Scientist: The target is bacterial redox-active disulfide protein 2, possibly a single domain of it: MRIDILCKPDCGGRCYTTLSNVRQALDQMRLDAEVHLYQDPRKLIDNRVYVTPALILDDVVRISGRVPEVVEIKALVAERARFIRRLRDAV

The starting design is a 91-residue minibinder: SSPESMSMEELIREIARIVERLFRRARRGPIERSEARRNYERIMALLEELKRRGLLKSVPLKFGDEKGSSFNPQFLSDAYELIKLLERKQQ

Backbone model:
Amino acid sequence: MRIDILCKPDCGGRCYTTLSNVRQALDQMRLDAEVHLYQDPRKLIDNRVYVTPALILDDVVRISGRVPEVVEIKALVAERARFIRRLRDAV
Amino acid sequence: SSPESMSMEELIREIARIVERLFRRARRGPIERSEARRNYERIMALLEELKRRGLLKSVPLKFGDEKGSSFNPQFLSDAYELIKLLERKQQ
């Protein structure tokens, strides 16, 4: 599971609040995930993200233009984890 | 080519090829929904053949997610994960 946070250059507090909320959500769930923070405008172009901060979960933009709440991140991660379990059971 | 005439390795490799191509394409702009559906249907046909051969217990992919990103259709990430699980099982 991979989480990417896309921000504008010099986005400051909203960017780091998003990262903090992601880390807190994963810690509360006792889950490991790759977490990457990008302040690179090329990442915005590549992902067609026009408003920031943006939360990308396994290559899908789930939230953009606002800082996601911890409870909201937990719901998204839990849904993804359940689906990955279904894939594992299908093999 | 017909999935029924393909080897297991060819089936897995063709799904991986489609997914990789669509990921690369999505970085340059939105995939039209009808084209995404055609590729989803092709991936499903290949996966159904793997299931018919007993290599999958189920095919849990769905085309349409909620509002999903037009850049990264959710079925691509799911198909990619499923292919990785299938390849690992063959190891």

How does it sit on the target?

Colleague: It has no reliable placement, so no starting contacts can be named. All structures and outcomes here are computed predictions, not measurements.

Scientist: How does the binder edit S58D affect the thermodynamic favourability of binding?

Colleague: It is predicted to be about the same, so the baseline stays. A small polar loop residue becomes negatively charged, but neither version docks convincingly enough to show what it meets.

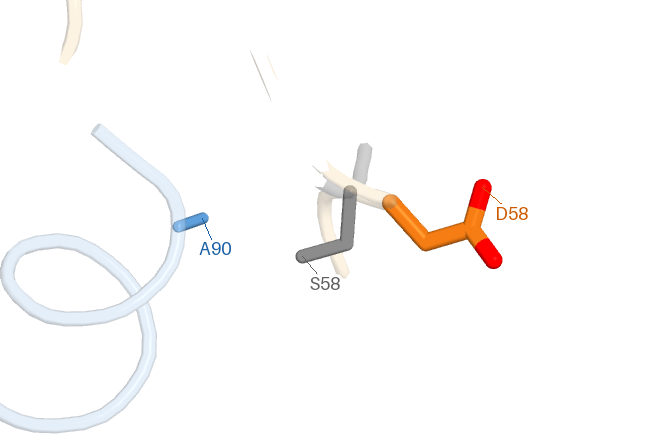
S58D near target Ala90, with the old side chain gray, the new one orange and target residues blue. Only one of the repeated predictions is pictured each time, with dashes for its possible hydrogen bonds; the text goes by what most predictions agree on, which may be fewer bonds.

Scientist: Judge the L86P candidate: what happens to binding?

Colleague: Predicted binding drops, and Leu86 stays. Proline lacks the backbone hydrogen a helix needs and may distort the binder's third helix here. That is only an inference, since both placements are uncertain.

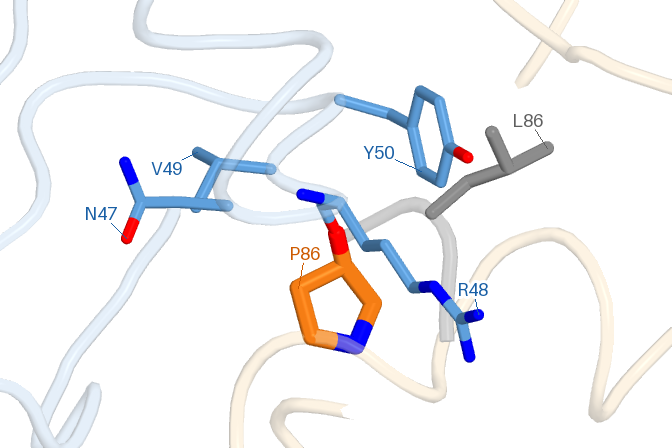
L86P, with the old binder laid onto the new pose, beside target Asn47, Arg48, Val49 and Tyr50.

Scientist: Is it true that L82Q+L85E would leave binding unaffected?

Colleague: No, binding is expected to drop, and neither edit is kept. Two leucines in the third helix become polar, possibly removing useful hydrophobic surface. There are no dependable contacts to explain it or to separate the edits.

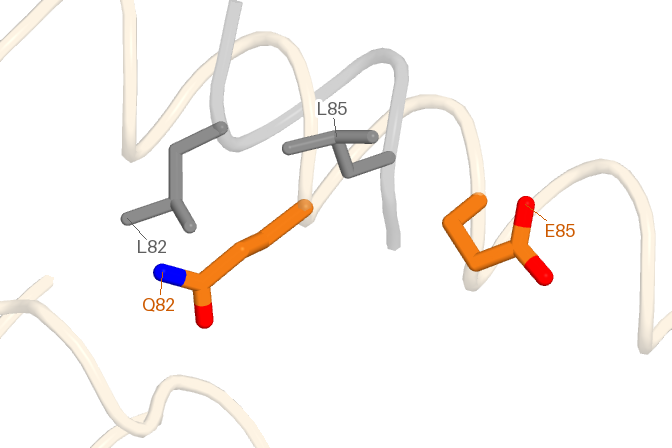
L82Q+L85E, with the old binder laid onto the new pose and no target residue close enough to draw.

Scientist: If V59M went into the binder, would the complex be more or less stable?

Colleague: More stable, by prediction, and this becomes the baseline. The binder now takes a definite position, yet its Met59, in a loop, makes no lasting contact with the target. The longer, flexible side chain might help organize the loop, but its contacts don't explain the gain.

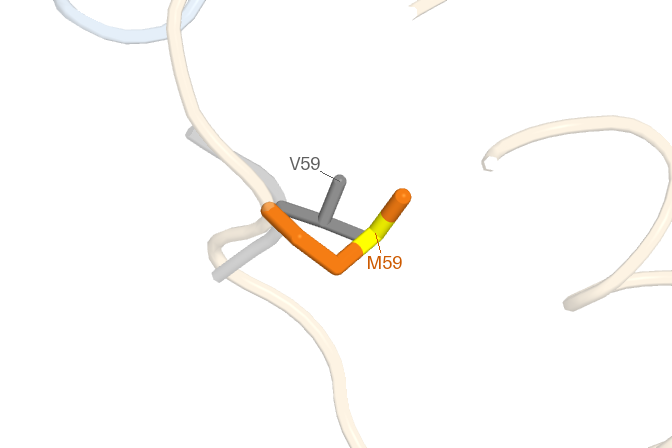
V59M, with no target residue close enough to draw.

Scientist: What does R27W do to the favourability of binding?

Colleague: It goes down in the prediction, so Arg27 stays. In the binder's first helix, that arginine rests against target Asp46. Tryptophan keeps the contact and also reaches target Asn47, but may lose more by removing a positive charge beside an acid.

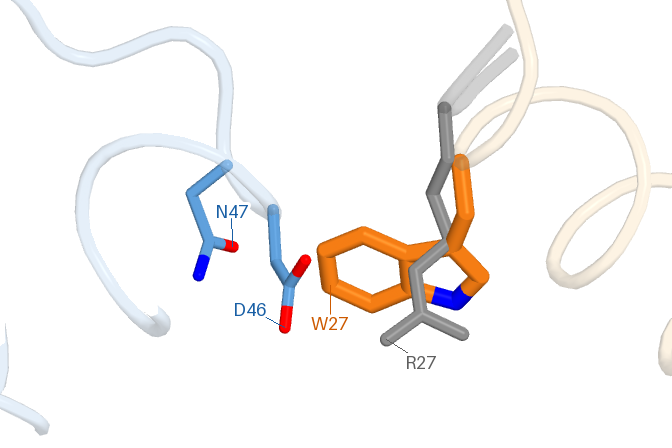
R27W beside target Asp46 and Asn47.

Scientist: Judge P60R: how does binding fare?

Colleague: Modelled binding drops, and the edit is discarded. Pro60, in the binder's loop, lies against target Leu87 and Ala90, whereas with arginine the docking becomes uncertain. A compact, nonpolar ring probably suits that patch and stiffens the loop in a way a long, charged chain cannot.

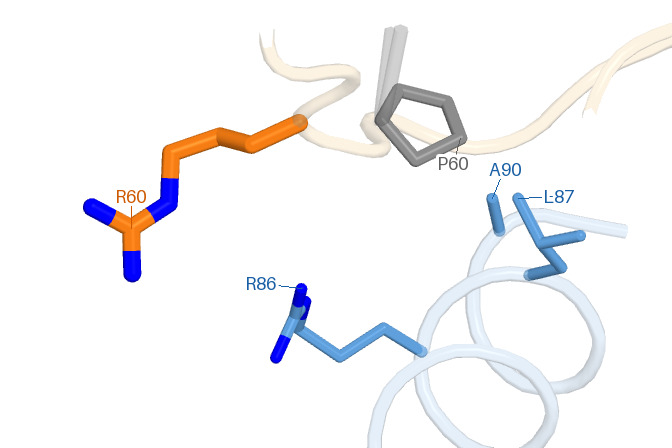
P60R, laid onto the earlier design's pose, with target Arg86, Leu87 and Ala90.

Scientist: Would L82F leave binding unaffected?

Colleague: No, predicted binding falls steeply, so Leu82 stays. It meets target Leu87 from the binder's third helix, and with phenylalanine no clear arrangement remains. Both side chains are hydrophobic, which suggests the larger, rigid ring fits poorly.

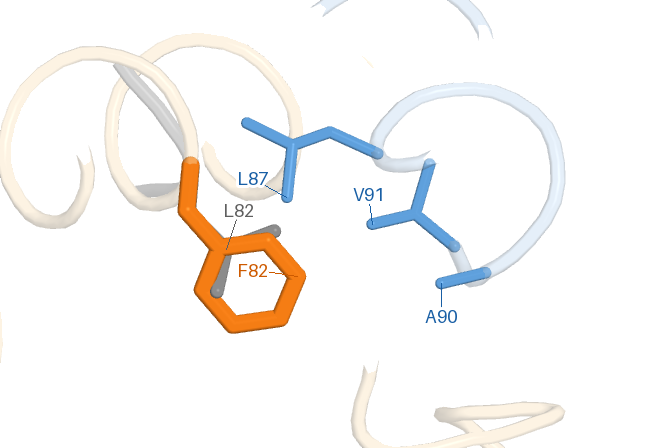
L82F with target Leu87, Ala90 and Val91.

Scientist: With R27F, would the complex be more or less stable?

Colleague: Less stable, as computed, and the baseline is unchanged. Phenylalanine touches target Asp46, as arginine does. Both aromatic replacements keep that contact yet fare worse, so the positive charge plausibly matters.

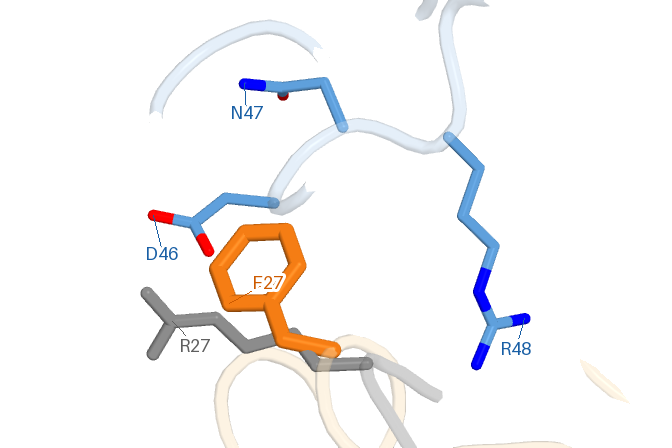
R27F with target Asp46, Asn47 and Arg48.

Scientist: How is the favourability of binding affected by Q74V+S77N?

Colleague: It is predicted to go down sharply, and neither edit is kept. In the binder's third helix, Gln74 lies against target Val60, and Ser77 hydrogen-bonds to the backbone of target Asp58. The candidate has no settled placement. Valine is less suited to helices, and asparagine may be too long for that hydrogen bond; either could be responsible.

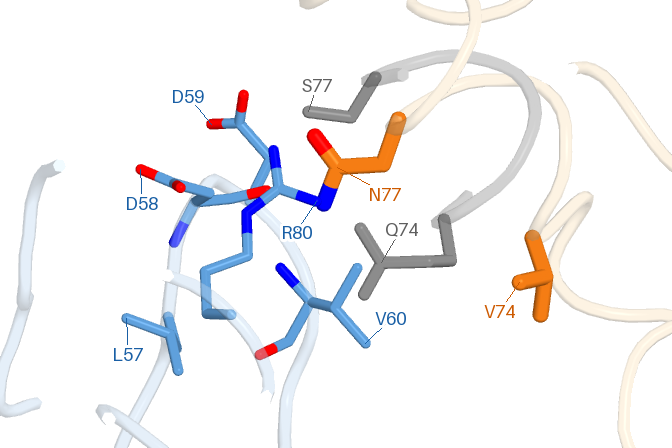
Q74V+S77N, laid onto the earlier design's pose, with target Asp58, Asp59, Val60 and Arg80.

Scientist: Judge L61W+Q74K: which way does binding go?

Colleague: Predicted binding drops, so the baseline stands. The binder's loop residue Leu61 touches target Phe83, and its Gln74 touches target Val60. After the edits, the docking is too doubtful to trace contacts. Tryptophan's bulk or lysine's charge beside a nonpolar residue might be the cause.

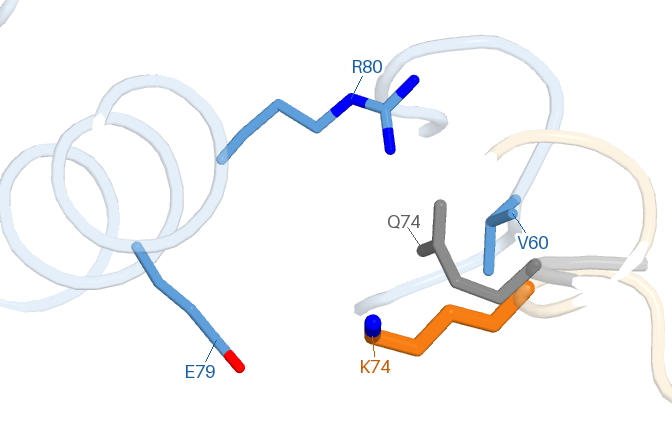
Q74K with target Val60, Glu79 and Arg80.

Scientist: Is it true that S58A+D78T would leave binding unaffected?

Colleague: No, a large drop is predicted, and both are discarded. Binder Ser58 only grazes target Ala90, while Asp78, in the third helix, forms a salt bridge with target Arg80 and leans on target Phe83. The candidate loses its defined position. Threonine cannot supply that charge pairing, making D78T the likelier cause, though it isn't tested alone.

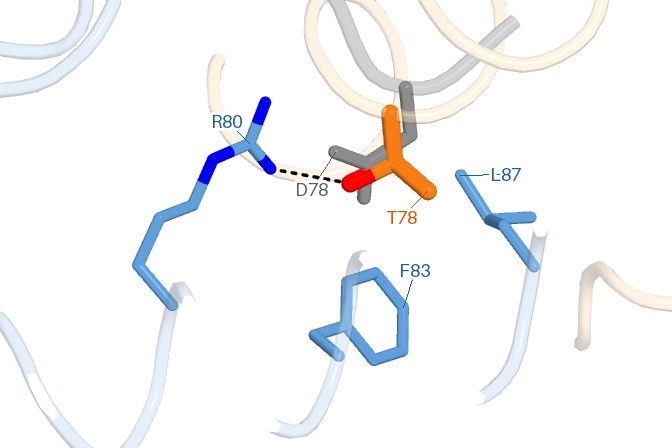
D78T with target Arg80, Phe83 and Leu87.

Scientist: If I83V+L85I went in, would the complex be more or less stable?

Colleague: Far more stable, by prediction, and both join V59M in the baseline. Both sit in the binder's third helix, where position 83 has no persistent target contact before or after. Binder Leu85 meets target Leu87 and Arg88; isoleucine keeps those and adds target Val91, so its branching may suit that surface better.

The interface also shifts. Binder Ser77 gains a hydrogen bond to target Arg80, and binder Glu81 settles against target Ile84, although it also nears the like charge of target Asp58. Binder Pro73 and Gln74 leave target Val60. Neither edit can take sole credit.

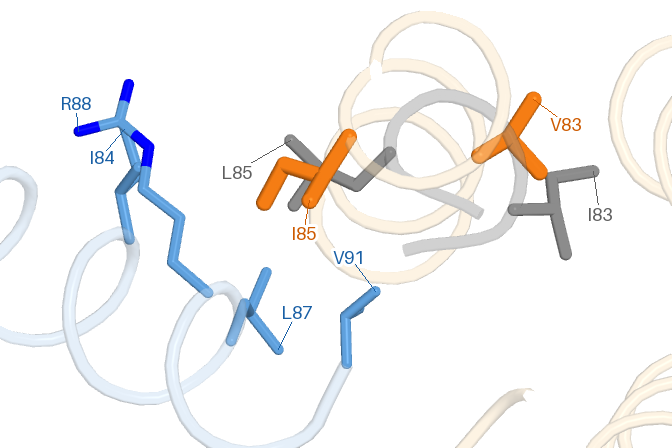
I83V+L85I with target Ile84, Leu87, Arg88 and Val91.

Scientist: How does L56V affect the favourability of binding?

Colleague: It goes down steeply in the prediction, so Leu56 stays. This binder loop residue rests on target Val91, and with valine the binder's placement becomes unreliable. The shorter side chain may not reach far enough to hold the loop there.

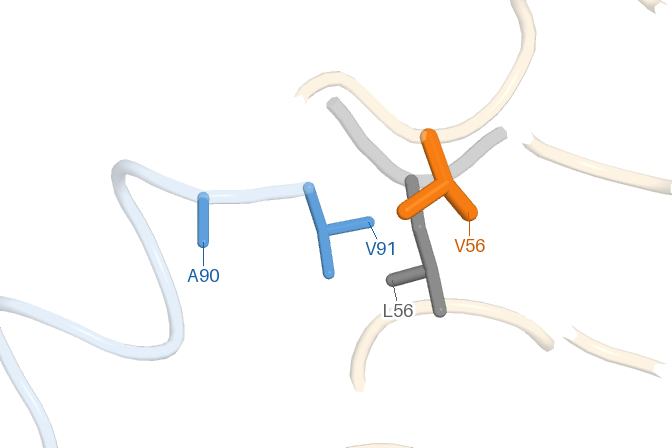
L56V with target Ala90 and Val91.

Scientist: Judge the Y80K candidate: what happens to binding?

Colleague: Predicted binding climbs, and Y80K joins the baseline. Tyr80, in the binder's third helix, has no consistent target partner, while lysine forms a salt bridge with target Asp59. Its flexible, positive side chain seems to put an idle position to work beside an acidic loop.

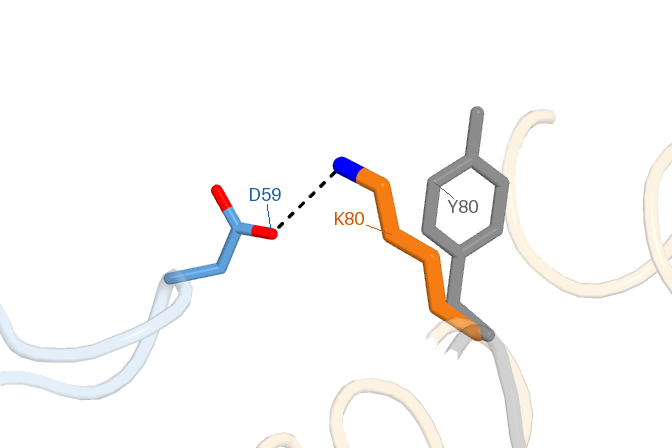
Y80K with target Asp59.

Scientist: Would F23L leave binding unaffected?

Colleague: No, binding is expected to drop, and Phe23 stays. From the binder's first helix it lies against target Asp59, a contact leucine loses. Binder Lys57 gains contact with target Ala90, but that apparently doesn't make up for the ring's reach.

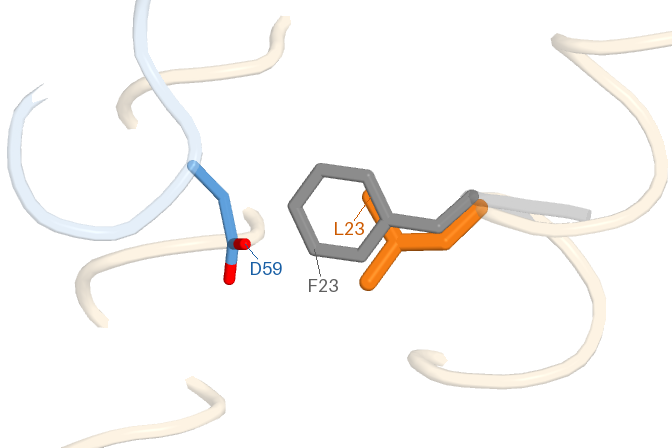
F23L with target Asp59.

Scientist: Would L55V make the complex more or less stable?

Colleague: About equally stable, as modelled, so it isn't carried forward. Leu55, in the binder's loop, just brushes target Val91, and valine brushes target Ala90 and Val91. Such glancing contacts probably contribute little either way.

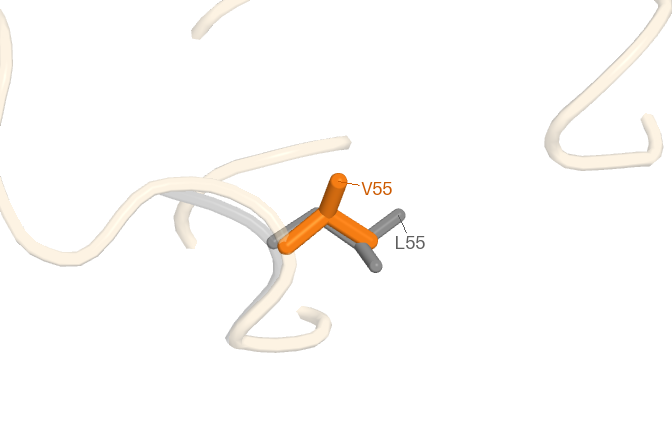
L55V, with no target residue close enough to draw.

Scientist: How is the favourability of binding affected by L61D+E81L?

Colleague: It is predicted to fall a long way, and neither edit is kept. Binder Leu61 lightly touches target Phe83 and Leu87, whereas aspartate only skims target Arg86. In the third helix, Glu81 meets target Ile84 and Leu87; leucine keeps both, adds target Phe83 and removes the like charge near target Asp58. That looks helpful, but binder Pro60 also loses target Ala90. A charge at position 61 may unsettle the loop, though the pairing leaves this unproven.

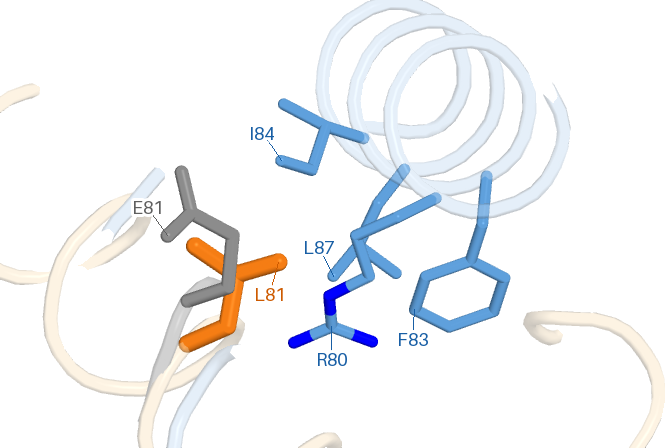
E81L with target Arg80, Phe83, Ile84 and Leu87.

Scientist: Which design comes out best overall?

Colleague: The one carrying V59M+Y80K+I83V+L85I, which has a confidently modelled interface and far better predicted binding than the start: SSPESMSMEELIREIARIVERLFRRARRGPIERSEARRNYERIMALLEELKRRGLLKSMPLKFGDEKGSSFNPQFLSDAKELVKILERKQQ

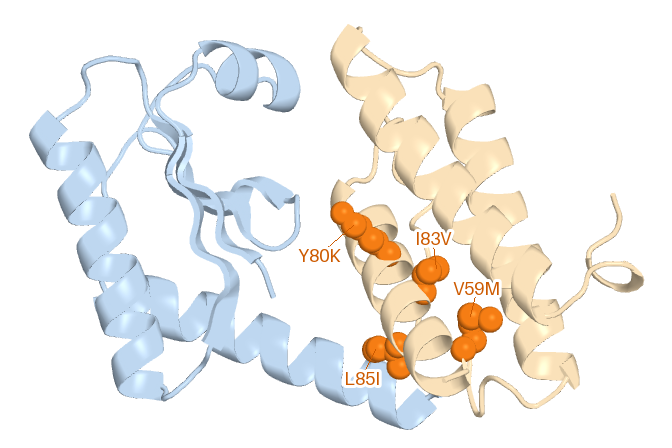
The whole final complex, with the target pale blue, the binder pale orange and the side chains of V59M+Y80K+I83V+L85I as orange spheres.

Scientist: So what does this target want from a binder?

Colleague: The predictions favor well-fitted nonpolar side chains around target Leu87, Ala90 and Val91. The binder supplies Leu56 and Pro60 from its loop, and Ile85 and Leu86 from its third helix. Its Lys57 and Lys89 add hydrogen bonds to the target's backbone there.

Elsewhere they favor complementary polar chemistry: an acid at binder position 78 for target Arg80, lysine at 80 for target Asp59, arginine at 27 beside target Asp46, and a small hydrogen-bonding serine at 77. Binder Phe23 supplies a ring that reaches target Asp59, and binder Met59 appears to help indirectly.

They disfavor shortening binder Leu56 or Phe23, aromatic rings at 27 or 82, arginine at 60 and proline at 86. Paired edits also caution against removing the acid at 78 or placing one at 61 or 85. Even between hydrophobic side chains, reach and shape can change predicted binding greatly.